# Minibinder mutations against holo-[acyl-carrier-protein] synthase

The target was holo-[acyl-carrier-protein] synthase from a Clostridiaceae bacterium, an enzyme that attaches phosphopantetheine to acyl carrier protein. The site was a largely helical surface bordered by strand and loop residues, and the binder was a 92-residue, four-helix miniprotein. All structures and binding effects here were predicted by computation, not measured.

Target sequence: MRIKCGLDLVEVSRIEKAIDNGGDNFLTRIYTNSELLACKQNFQSLAGYFAAKEAVAKALGTGLMTQGIKFVDIEIVKDELNAPLVVLAGAAKARYDEMGGQDIAISITHEKEYAAAVCNIVFGERKSDYDR

Starting binder sequence: NLKEKLEKDFDKVIKEGKKLGKDPSEKKVEKLKKLAEKFVEKYLEFHGDTESSKRVQKVAEEMVEAAEKFANGEGTKDDYVDLFDYFMVVAP

Co-folded model of the target and the binder:
């Protein structure tokens, strides 16, 4: 059993400036529609979700935009208690499964100027070995 | 001041990157490359050698490489725009 950690810290103003420069196309390339609805244009929330995507990618050992891992492949959703959960798709899911991912957890916090997120992934033996 | 110059250089990269995304050419790629290199140099001077600064440098380099491939027909617009969008978030 192995544990991988990812941590990211994001200035909220970076998200605000990116939205100002990129508009709606930028938002839909970074965030899913579900995420945009949940954040309701709140810059701190959007920064928190961005930090969470970065933290997950770090815990996968790749970073975003490597090995085909896109922003929307790492989706943040809420459970019935409003706790953040991760749904992986595409290349992010493939990487997670290849490494033998067994569980993934995130935590998100933000203040006026900064948002931060942490991700922990529990791995067993590599799943790709038993798939072959 | 250095922060204001950095912000102006960022705006220049964004302006050229948008033009390239809309209508790619080798000339626009060369201009984007020069602007991005100048921006990264000032970014490192202002912010120092940090995890964030290294990420900005890496993303800028990958964005330019994707722009080259897009303009050459060896890469896609989507690959370029994805990296351009990532640059817009990490670099300001």
């Amino acid at each position: 059993m192995r544990i991988k950690c990812g941590l990211d810290l994001v200035e909220v103003s970076r998200i605000e400036k990116a939205i100002d420069n990129g508009g709606d196309n930028f938002l839909t390339r970074i965030y899913t529609n579900s995420e945009l609805l949940a954040c309701k244009q709140n810059f701190q929330s959007l920064a928190g979700y961005f930090a969470a995507k970065e933290a997950v990618a770090k815990a996968l050992g790749t970073g975003l935009m490597t090995q085909g891992i896109k922003f929307v492949d790492i989706e943040i959703v809420k459970d019935e208690l409003n706790a953040p959960l991760v749904v992986l798709a595409g290349a992010a899911k493939a990487r997670y499964d290849e490494m033998g991912g067994q569980d993934i957890a995130i935590s998100i916090t933000h203040e006026k100027e900064y948002a931060a997120a942490v991700c922990n992934i529990v791995f067993g033996e590599r799943k790709s070995d038993y798939d072959r | 001041n250095l922060k204001e110059k950095l912000e102006k250089d960022f705006d220049k990269v964004i302006k050229e990157g948008k033009k390239l995304g809309k209508d790619p050419s080798e000339k626009k790629v060369e201009k984007l490359k020069k602007l991005a290199e100048k921006f990264v140099e000032k970014y490192l001077e202002f912010h120092g050698d940090t995890e964030s600064s290294k990420r900005v440098q890496k993303v800028a380099e990958e964005m330019v490489e994707a722009a080259e491939k897009f303009a050459n027909g060896e890469g896609t617009k989507d690959d370029y725009v994805d990296l351009f969008d990532y640059f817009m978030v990490v670099a300001p």

Every mutation was made in the binder, on the best design so far, and judged against that design.

## 1. p.Tyr86Leu and p.Val89Glu

In binder helix 4, Tyr86 lay against target Phe50, Glu54, Leu64, Met65 and Phe71 and hydrogen-bonded to Glu54, while Val89 touched target Ala18, Phe26 and Phe50. Carrying these mutations, the binder was predicted to be far weaker, and they were dropped. No reliable pose emerged. Removing a ring and placing a charge among hydrophobic residues could each explain this.

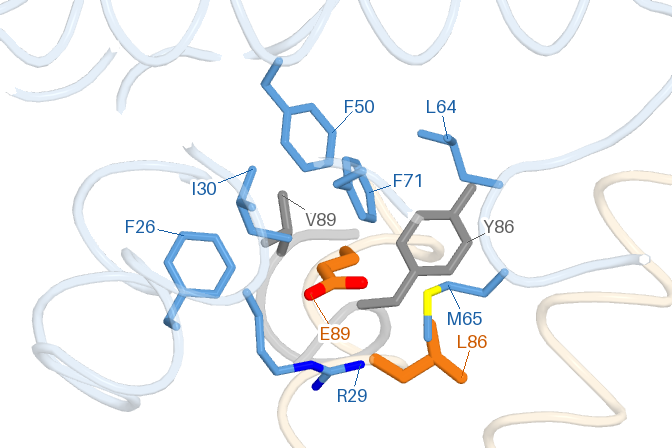
p.Tyr86Leu and p.Val89Glu near target Phe26, Phe50, Leu64 and Phe71, with old side chains gray, new ones orange and target residues blue. Dashes in these pictures mark polar contacts in a single prediction; the text follows the consensus of the predictions, so the two can differ.

## 2. p.Asp78Ile

Binder Asp78, in helix 4, held target Arg29 through a salt bridge and a backbone hydrogen bond. The computed verdict was neutral, and Asp78 stayed. Ile78 only grazed target Lys70, and binder Asp82 also lost its bridge to Arg29, suggesting that these charge pairs contributed little.

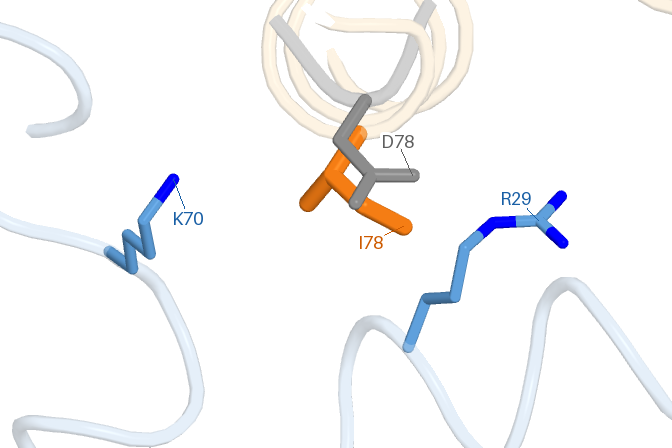
p.Asp78Ile with target Arg29 and Lys70.

## 3. p.Ile14Asp and p.Asp78Ser

Binder Ile14, in helix 1, brushed target Asn21, and Asp78 paired with target Arg29. After these mutations, the model showed a loss in affinity, so neither was kept. The complex could not be placed confidently. Since isoleucine had been tolerated at 78, the new charge at 14 was a suspect, though serine was not cleared.

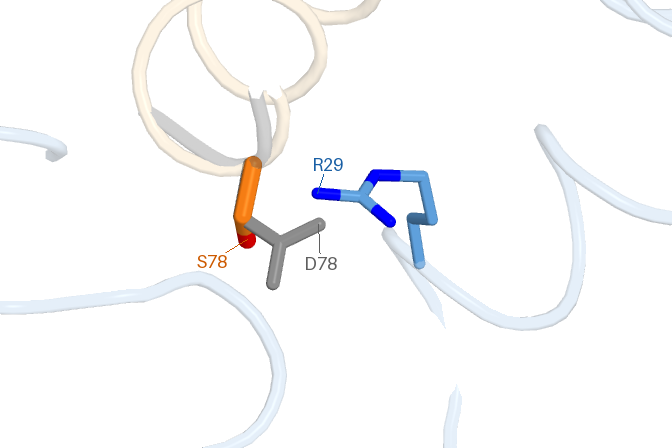
p.Asp78Ser overlaid on the earlier design's pose, with target Arg29.

## 4. p.Arg55Lys and p.Val90Asn

Binder Arg55, in helix 3, bridged target Asp8 and Glu54 but sat near the like charges of Arg14 and Lys58. Val90, in helix 4, skimmed target Arg14 and Glu54. The pair was predicted to be neutral for binding and was not retained. Lys55 bridged only Glu54 but escaped the like charges, perhaps an even trade. Asn90 remained peripheral, and binder Ser52 and Pro92 lost hydrogen bonds to target Arg14.

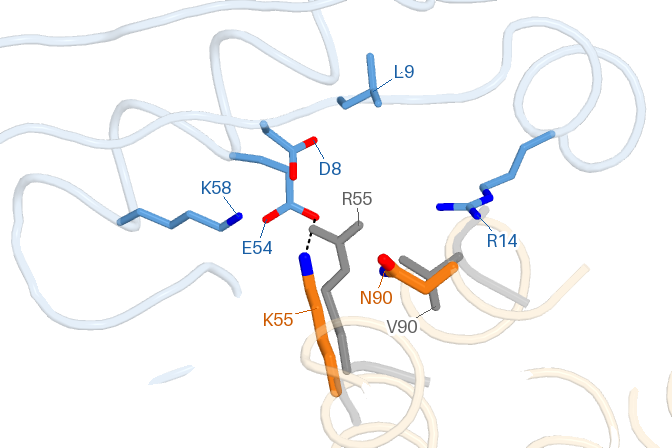
p.Arg55Lys and p.Val90Asn with target Asp8, Arg14, Glu54 and Lys58.

## 5. p.Arg55Tyr and p.Val89Phe

Binder Arg55 paired with target Asp8 and Glu54, and Val89 rested on target Ala18, Phe26 and Phe50. What these mutations did to predicted binding was weaken it sharply, and both were discarded. There was no trustworthy pose to inspect. Tyrosine removed a charge suited to the target's acids, and phenylalanine may have overfilled valine's space.

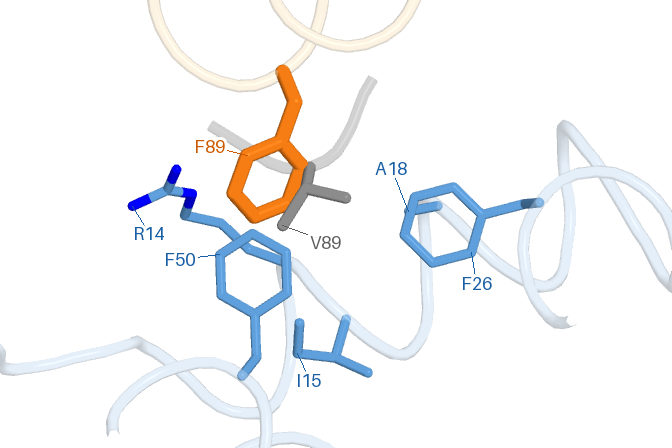
p.Val89Phe with target Ile15, Ala18, Phe26 and Phe50.

## 6. p.Glu7Asp and p.Val81Leu

Binder Glu7, in helix 1, just reached target Lys17, and Val81, in helix 4, leaned on target Arg29. The mutations were expected to improve binding, and this mutant became the best design so far. Asp7 had no lasting contact, while Leu81 stayed on Arg29, possibly covering its aliphatic stem better. Binder Tyr43, Ser52 and Pro92 lost interactions with target Arg14, so the contacts did not readily explain the gain.

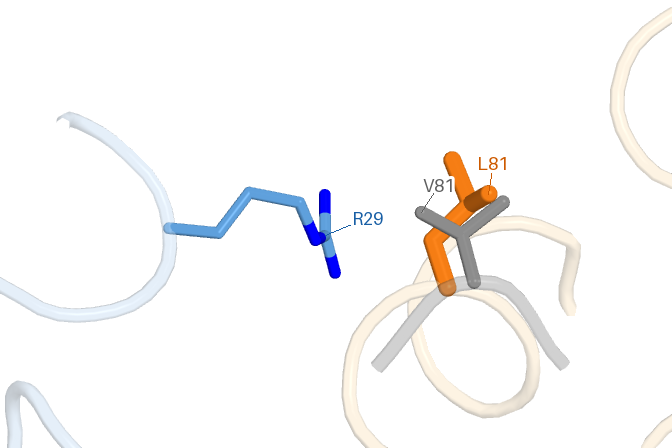
p.Val81Leu with target Arg29.

## 7. p.Glu51Gln and p.Glu62Met

In binder helix 3, Glu51 formed a salt bridge with target Lys58, and Glu62 grazed target Met65 and Thr66. Carrying these mutations, the binder was modelled as essentially no different, and neither was adopted. Gln51 lost the bridge, and Met62 only brushed target Leu64, Met65 and Thr66. Either both changes mattered little or they cancelled.

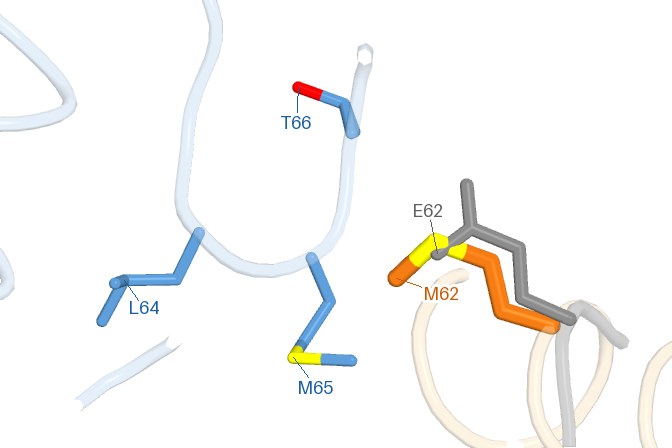
p.Glu62Met with target Leu64, Met65 and Thr66.

## 8. p.Leu83Phe and p.Met88Trp

In binder helix 4, Leu83 touched target Met65, and Met88 lay over target Asn21 and Gly22. The predicted verdict was a loss, and the mutant was set aside. Both rings kept the same partners, but binder Tyr86 came off target Phe50. The added bulk may have shifted the helix.

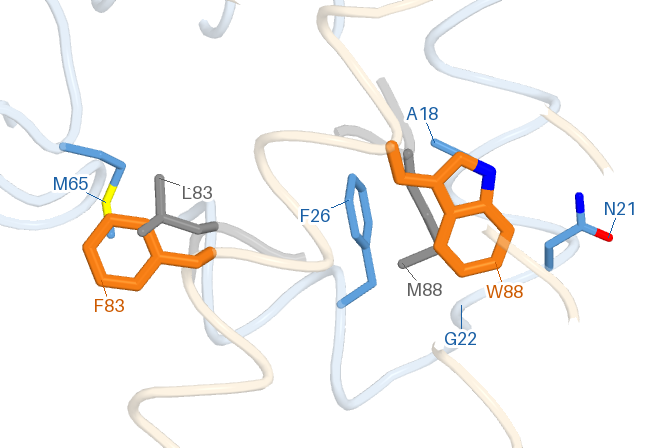
p.Leu83Phe and p.Met88Trp with target Asn21, Gly22 and Met65.

## 9. p.Asp78His and p.Leu81Ile

Binder Asp78 bridged target Arg29, and Leu81 packed against that same arginine. After these mutations, computed affinity was about level, so neither was carried forward. Ile81 preserved the packing, but His78 found no stable partner. Binder Asp79 and Asp82 lost bridges to target Lys70 and Arg29, respectively, again suggesting dispensable charge pairs.

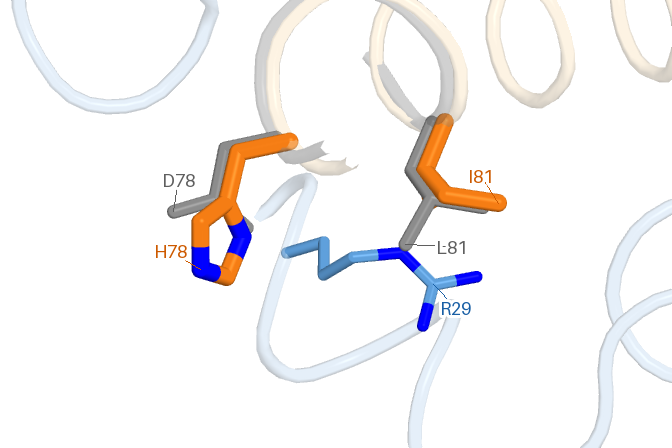
p.Asp78His and p.Leu81Ile with target Arg29.

## 10. p.Glu51Ala and p.Tyr86Gly

Binder Glu51 paired with target Lys58, and Tyr86 sat among target Phe50, Glu54, Leu64, Met65 and Phe71. The combination was predicted to be severely detrimental and was dropped. It gave no dependable pose. Losing the Glu51 bridge had been tolerated in mutant 7, so the likelier cause was glycine, which removed the ring and tends to destabilize helices.

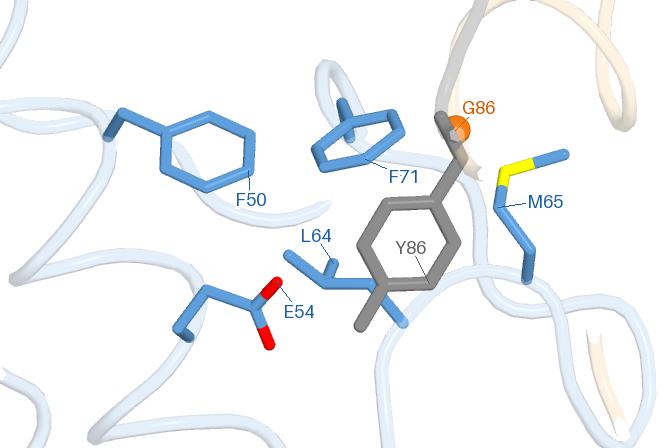
p.Tyr86Gly with target Phe50, Glu54, Leu64, Met65 and Phe71.

## 11. p.Asp85Met

Binder Asp85, in helix 4, lay against target Phe26 and bridged target Arg29. This mutation strengthened predicted binding greatly, giving a new best design so far. Met85 packed against target Asn25, Phe26 and Arg29. Binder Ile14 and Met88 also settled onto target Asn21 and Ala18, respectively, and Val90 gained a backbone hydrogen bond to target Arg14. A flexible nonpolar chain probably suited the aromatic surface better than a carboxylate, which is costly to bury.

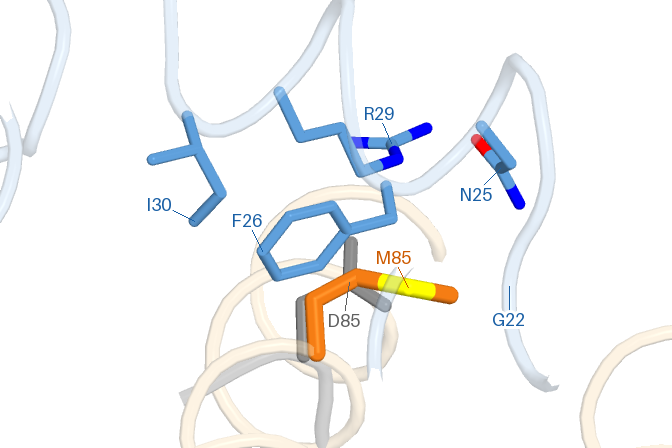
p.Asp85Met with target Asn25, Phe26, Arg29 and Ile30.

## 12. p.Ile14Arg, p.Lys18Ser and p.Asp82Glu

In binder helix 1, Ile14 rested on target Asn21, and Lys18 hydrogen-bonded to that residue's backbone. Asp82, in helix 4, bridged target Arg29 and touched Met65. The mutations were expected to weaken binding greatly and were discarded. Arg14 of the binder still reached target Asn21, Ser18 lost contact, and Glu82 switched its bridge to target Lys70. Binder Met85 traded target Arg29 for Gly22, while Met88 left target Ala18 and Gly22. This rearrangement may explain the loss, but no single mutation could be blamed.

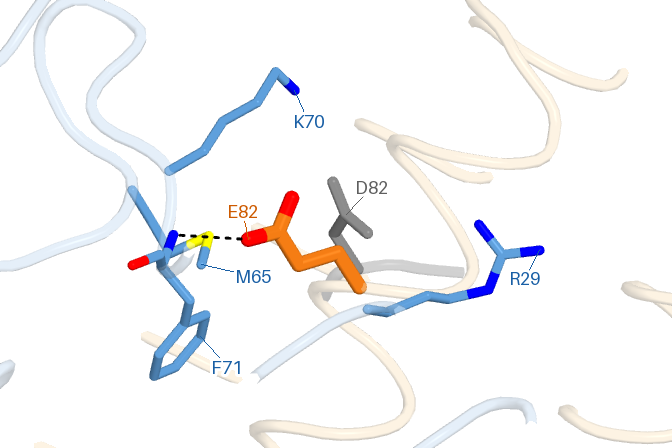
p.Asp82Glu with target Arg29, Met65 and Lys70.

## 13. p.Arg55Lys and p.Pro92Gln

Binder Arg55 bridged target Asp8 and Glu54 close to Lys58. The terminal Pro92 touched target Lys17 and made a backbone hydrogen bond to target Arg14. Carrying these mutations, the binder was predicted to be stronger and became the best design so far. Lys55 kept the Glu54 bridge, while Gln92 hydrogen-bonded to the Arg14 backbone and packed along Arg14 and Lys17. Lys55 had brought no net gain in mutant 4, hinting at glutamine's contribution without isolating it.

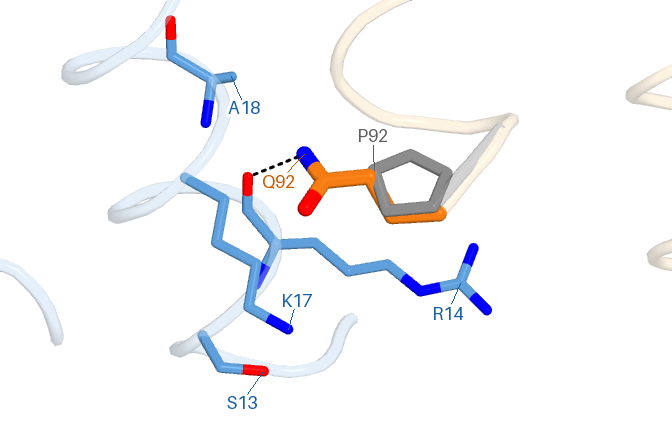
p.Pro92Gln with target Ser13, Arg14, Lys17 and Ala18.

## 14. p.Asp78Ser and p.Tyr86Phe

Binder Asp78 paired with target Arg29, and Tyr86 both packed into the hydrophobic cluster and hydrogen-bonded to target Glu54. The modelled verdict was a loss, and neither mutation was kept. Ser78 hydrogen-bonded to Arg29. Phe86 retained most of the packing but lost target Met65 and the bond to Glu54. The hydroxyl probably mattered, although Ser78 had also appeared in an earlier loss.

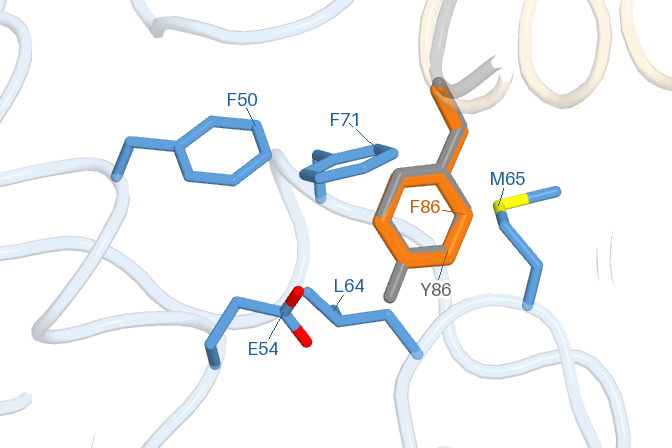
p.Tyr86Phe with target Phe50, Glu54, Leu64, Met65 and Phe71.

## 15. p.Phe39Asn, p.Ser52Glu and p.Glu62Met

Binder Phe39, in helix 2, and Ser52, in helix 3, had no persistent target contacts, while Glu62 skimmed target Thr66. After these mutations, the model showed a gain in affinity, and all were carried forward. Asn39 remained out of contact, Glu52 approached the like charge of target Asp8, and Met62 brushed target Leu64, Met65 and Thr66. Binder Phe10 gained packing against target Lys17, and Lys55 a bridge to target Asp8, so the benefit may have been indirect.

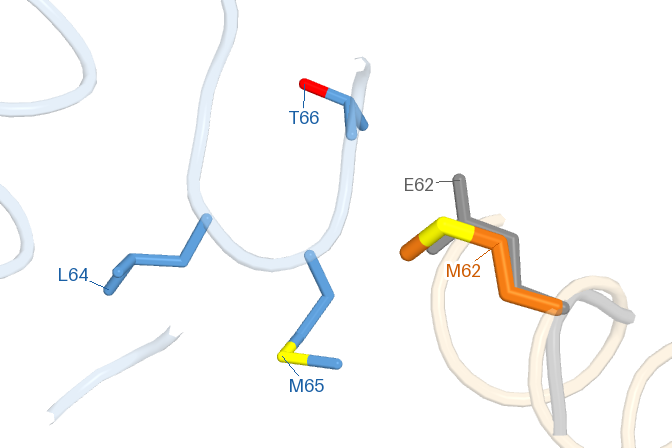
p.Glu62Met with target Leu64, Met65 and Thr66.

## 16. p.Thr50Pro and p.Glu61Asp

Binder Thr50 and Glu61, in helix 3, did not steadily touch the target. The pair was predicted to be beneficial, yielding a new best design so far. Neither replacement made lasting contact, but binder Asp7 bridged target Lys17, Met62 packed against target Thr66, and Glu52 cleared target Asp8. A small repositioning of helix 3 was one possible explanation.

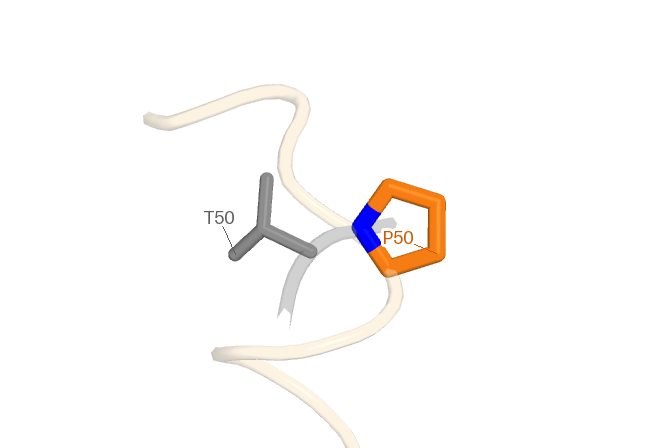
p.Thr50Pro, with no target residue near enough to be drawn.

## 17. p.Phe10Leu, p.Leu83Phe and p.Tyr86Val

Binder Phe10, in helix 1, leaned on target Lys17, Leu83 touched target Met65, and Tyr86 spanned the cluster from target Phe50 to Phe71. These mutations weakened computed binding sharply and were dropped. Leu10 lost contact, Phe83 stayed on Met65, and Val86 reached only Met65 and Phe71. Binder Tyr43, Lys55 and Met85 lost interactions with target Arg14, Glu54 and Ile30, respectively. Valine was probably too small, though the other mutations may have contributed.

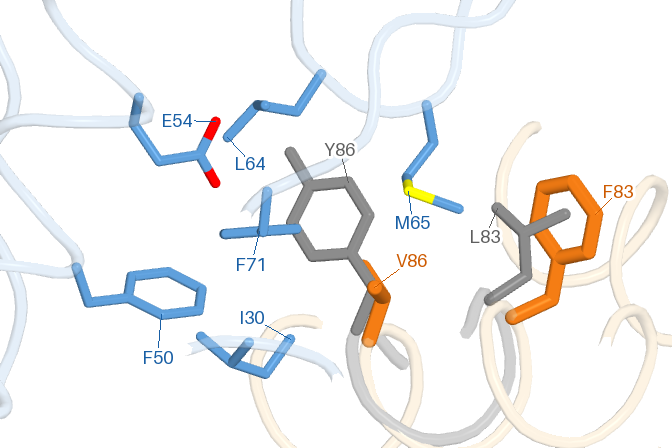
p.Leu83Phe and p.Tyr86Val with target Phe50, Glu54, Met65 and Phe71.

## 18. p.Tyr43Phe

Binder Tyr43, in helix 2, hydrogen-bonded to target Arg14. The mutation was expected to leave binding about as it was, and Tyr43 stayed. Phe43 merely grazed Arg14, while binder Glu52 gained a salt bridge to it, perhaps compensating for the missing hydroxyl.

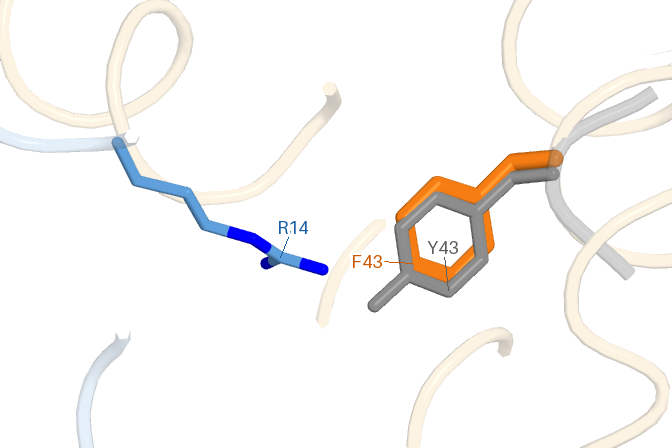
p.Tyr43Phe with target Arg14.

## Final design and what the predictions favored

The best design overall was mutant 16, which combined the mutations from mutants 6, 11, 13, 15 and 16. It had a confidently modelled interface and was predicted to bind far better than the start.

Final binder sequence: NLKEKLDKDFDKVIKEGKKLGKDPSEKKVEKLKKLAEKNVEKYLEFHGDPEESKKVQKVADMMVEAAEKFANGEGTKDDYLDLFMYFMVVAQ

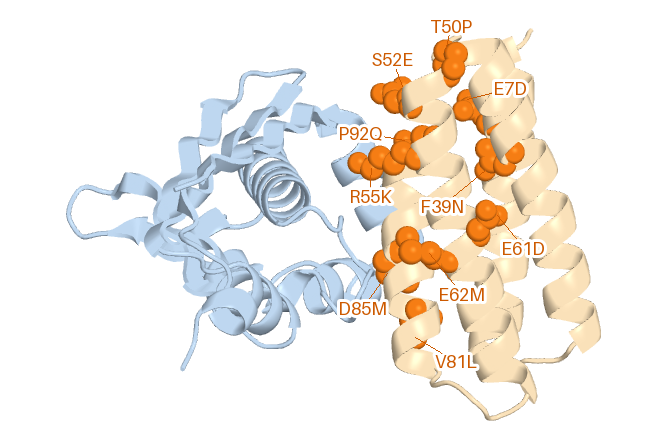
The final complex, with the target pale blue, the binder pale orange and side chains differing from the start as orange spheres.

Binder helix 4 carried the interface. The predictions favored methionine over aspartate at 85, against target Asn25, Phe26 and Ile30, the only gain traced to a single mutation. They also favored tyrosine at 86, with its ring among target Phe50, Leu64, Met65 and Phe71 and its hydroxyl on Glu54, and compact, nonpolar valine at 89, against target Ile15, Phe26 and Phe50. Every mutant altering 86 or 89 fared worse, though each carried other mutations too.

Around this core, the predictions supported leucine or isoleucine at 81 against target Arg29, a positive charge at 55 facing target Asp8 and Glu54, and glutamine at 92 beside target Arg14. The polar contacts of binder positions 43, 51 and 78 appeared replaceable. Judging from combined mutations, the changes to avoid were shrinking Tyr86, charge or bulk at 89, aromatic rings at 83 and 88, and charged residues at 14.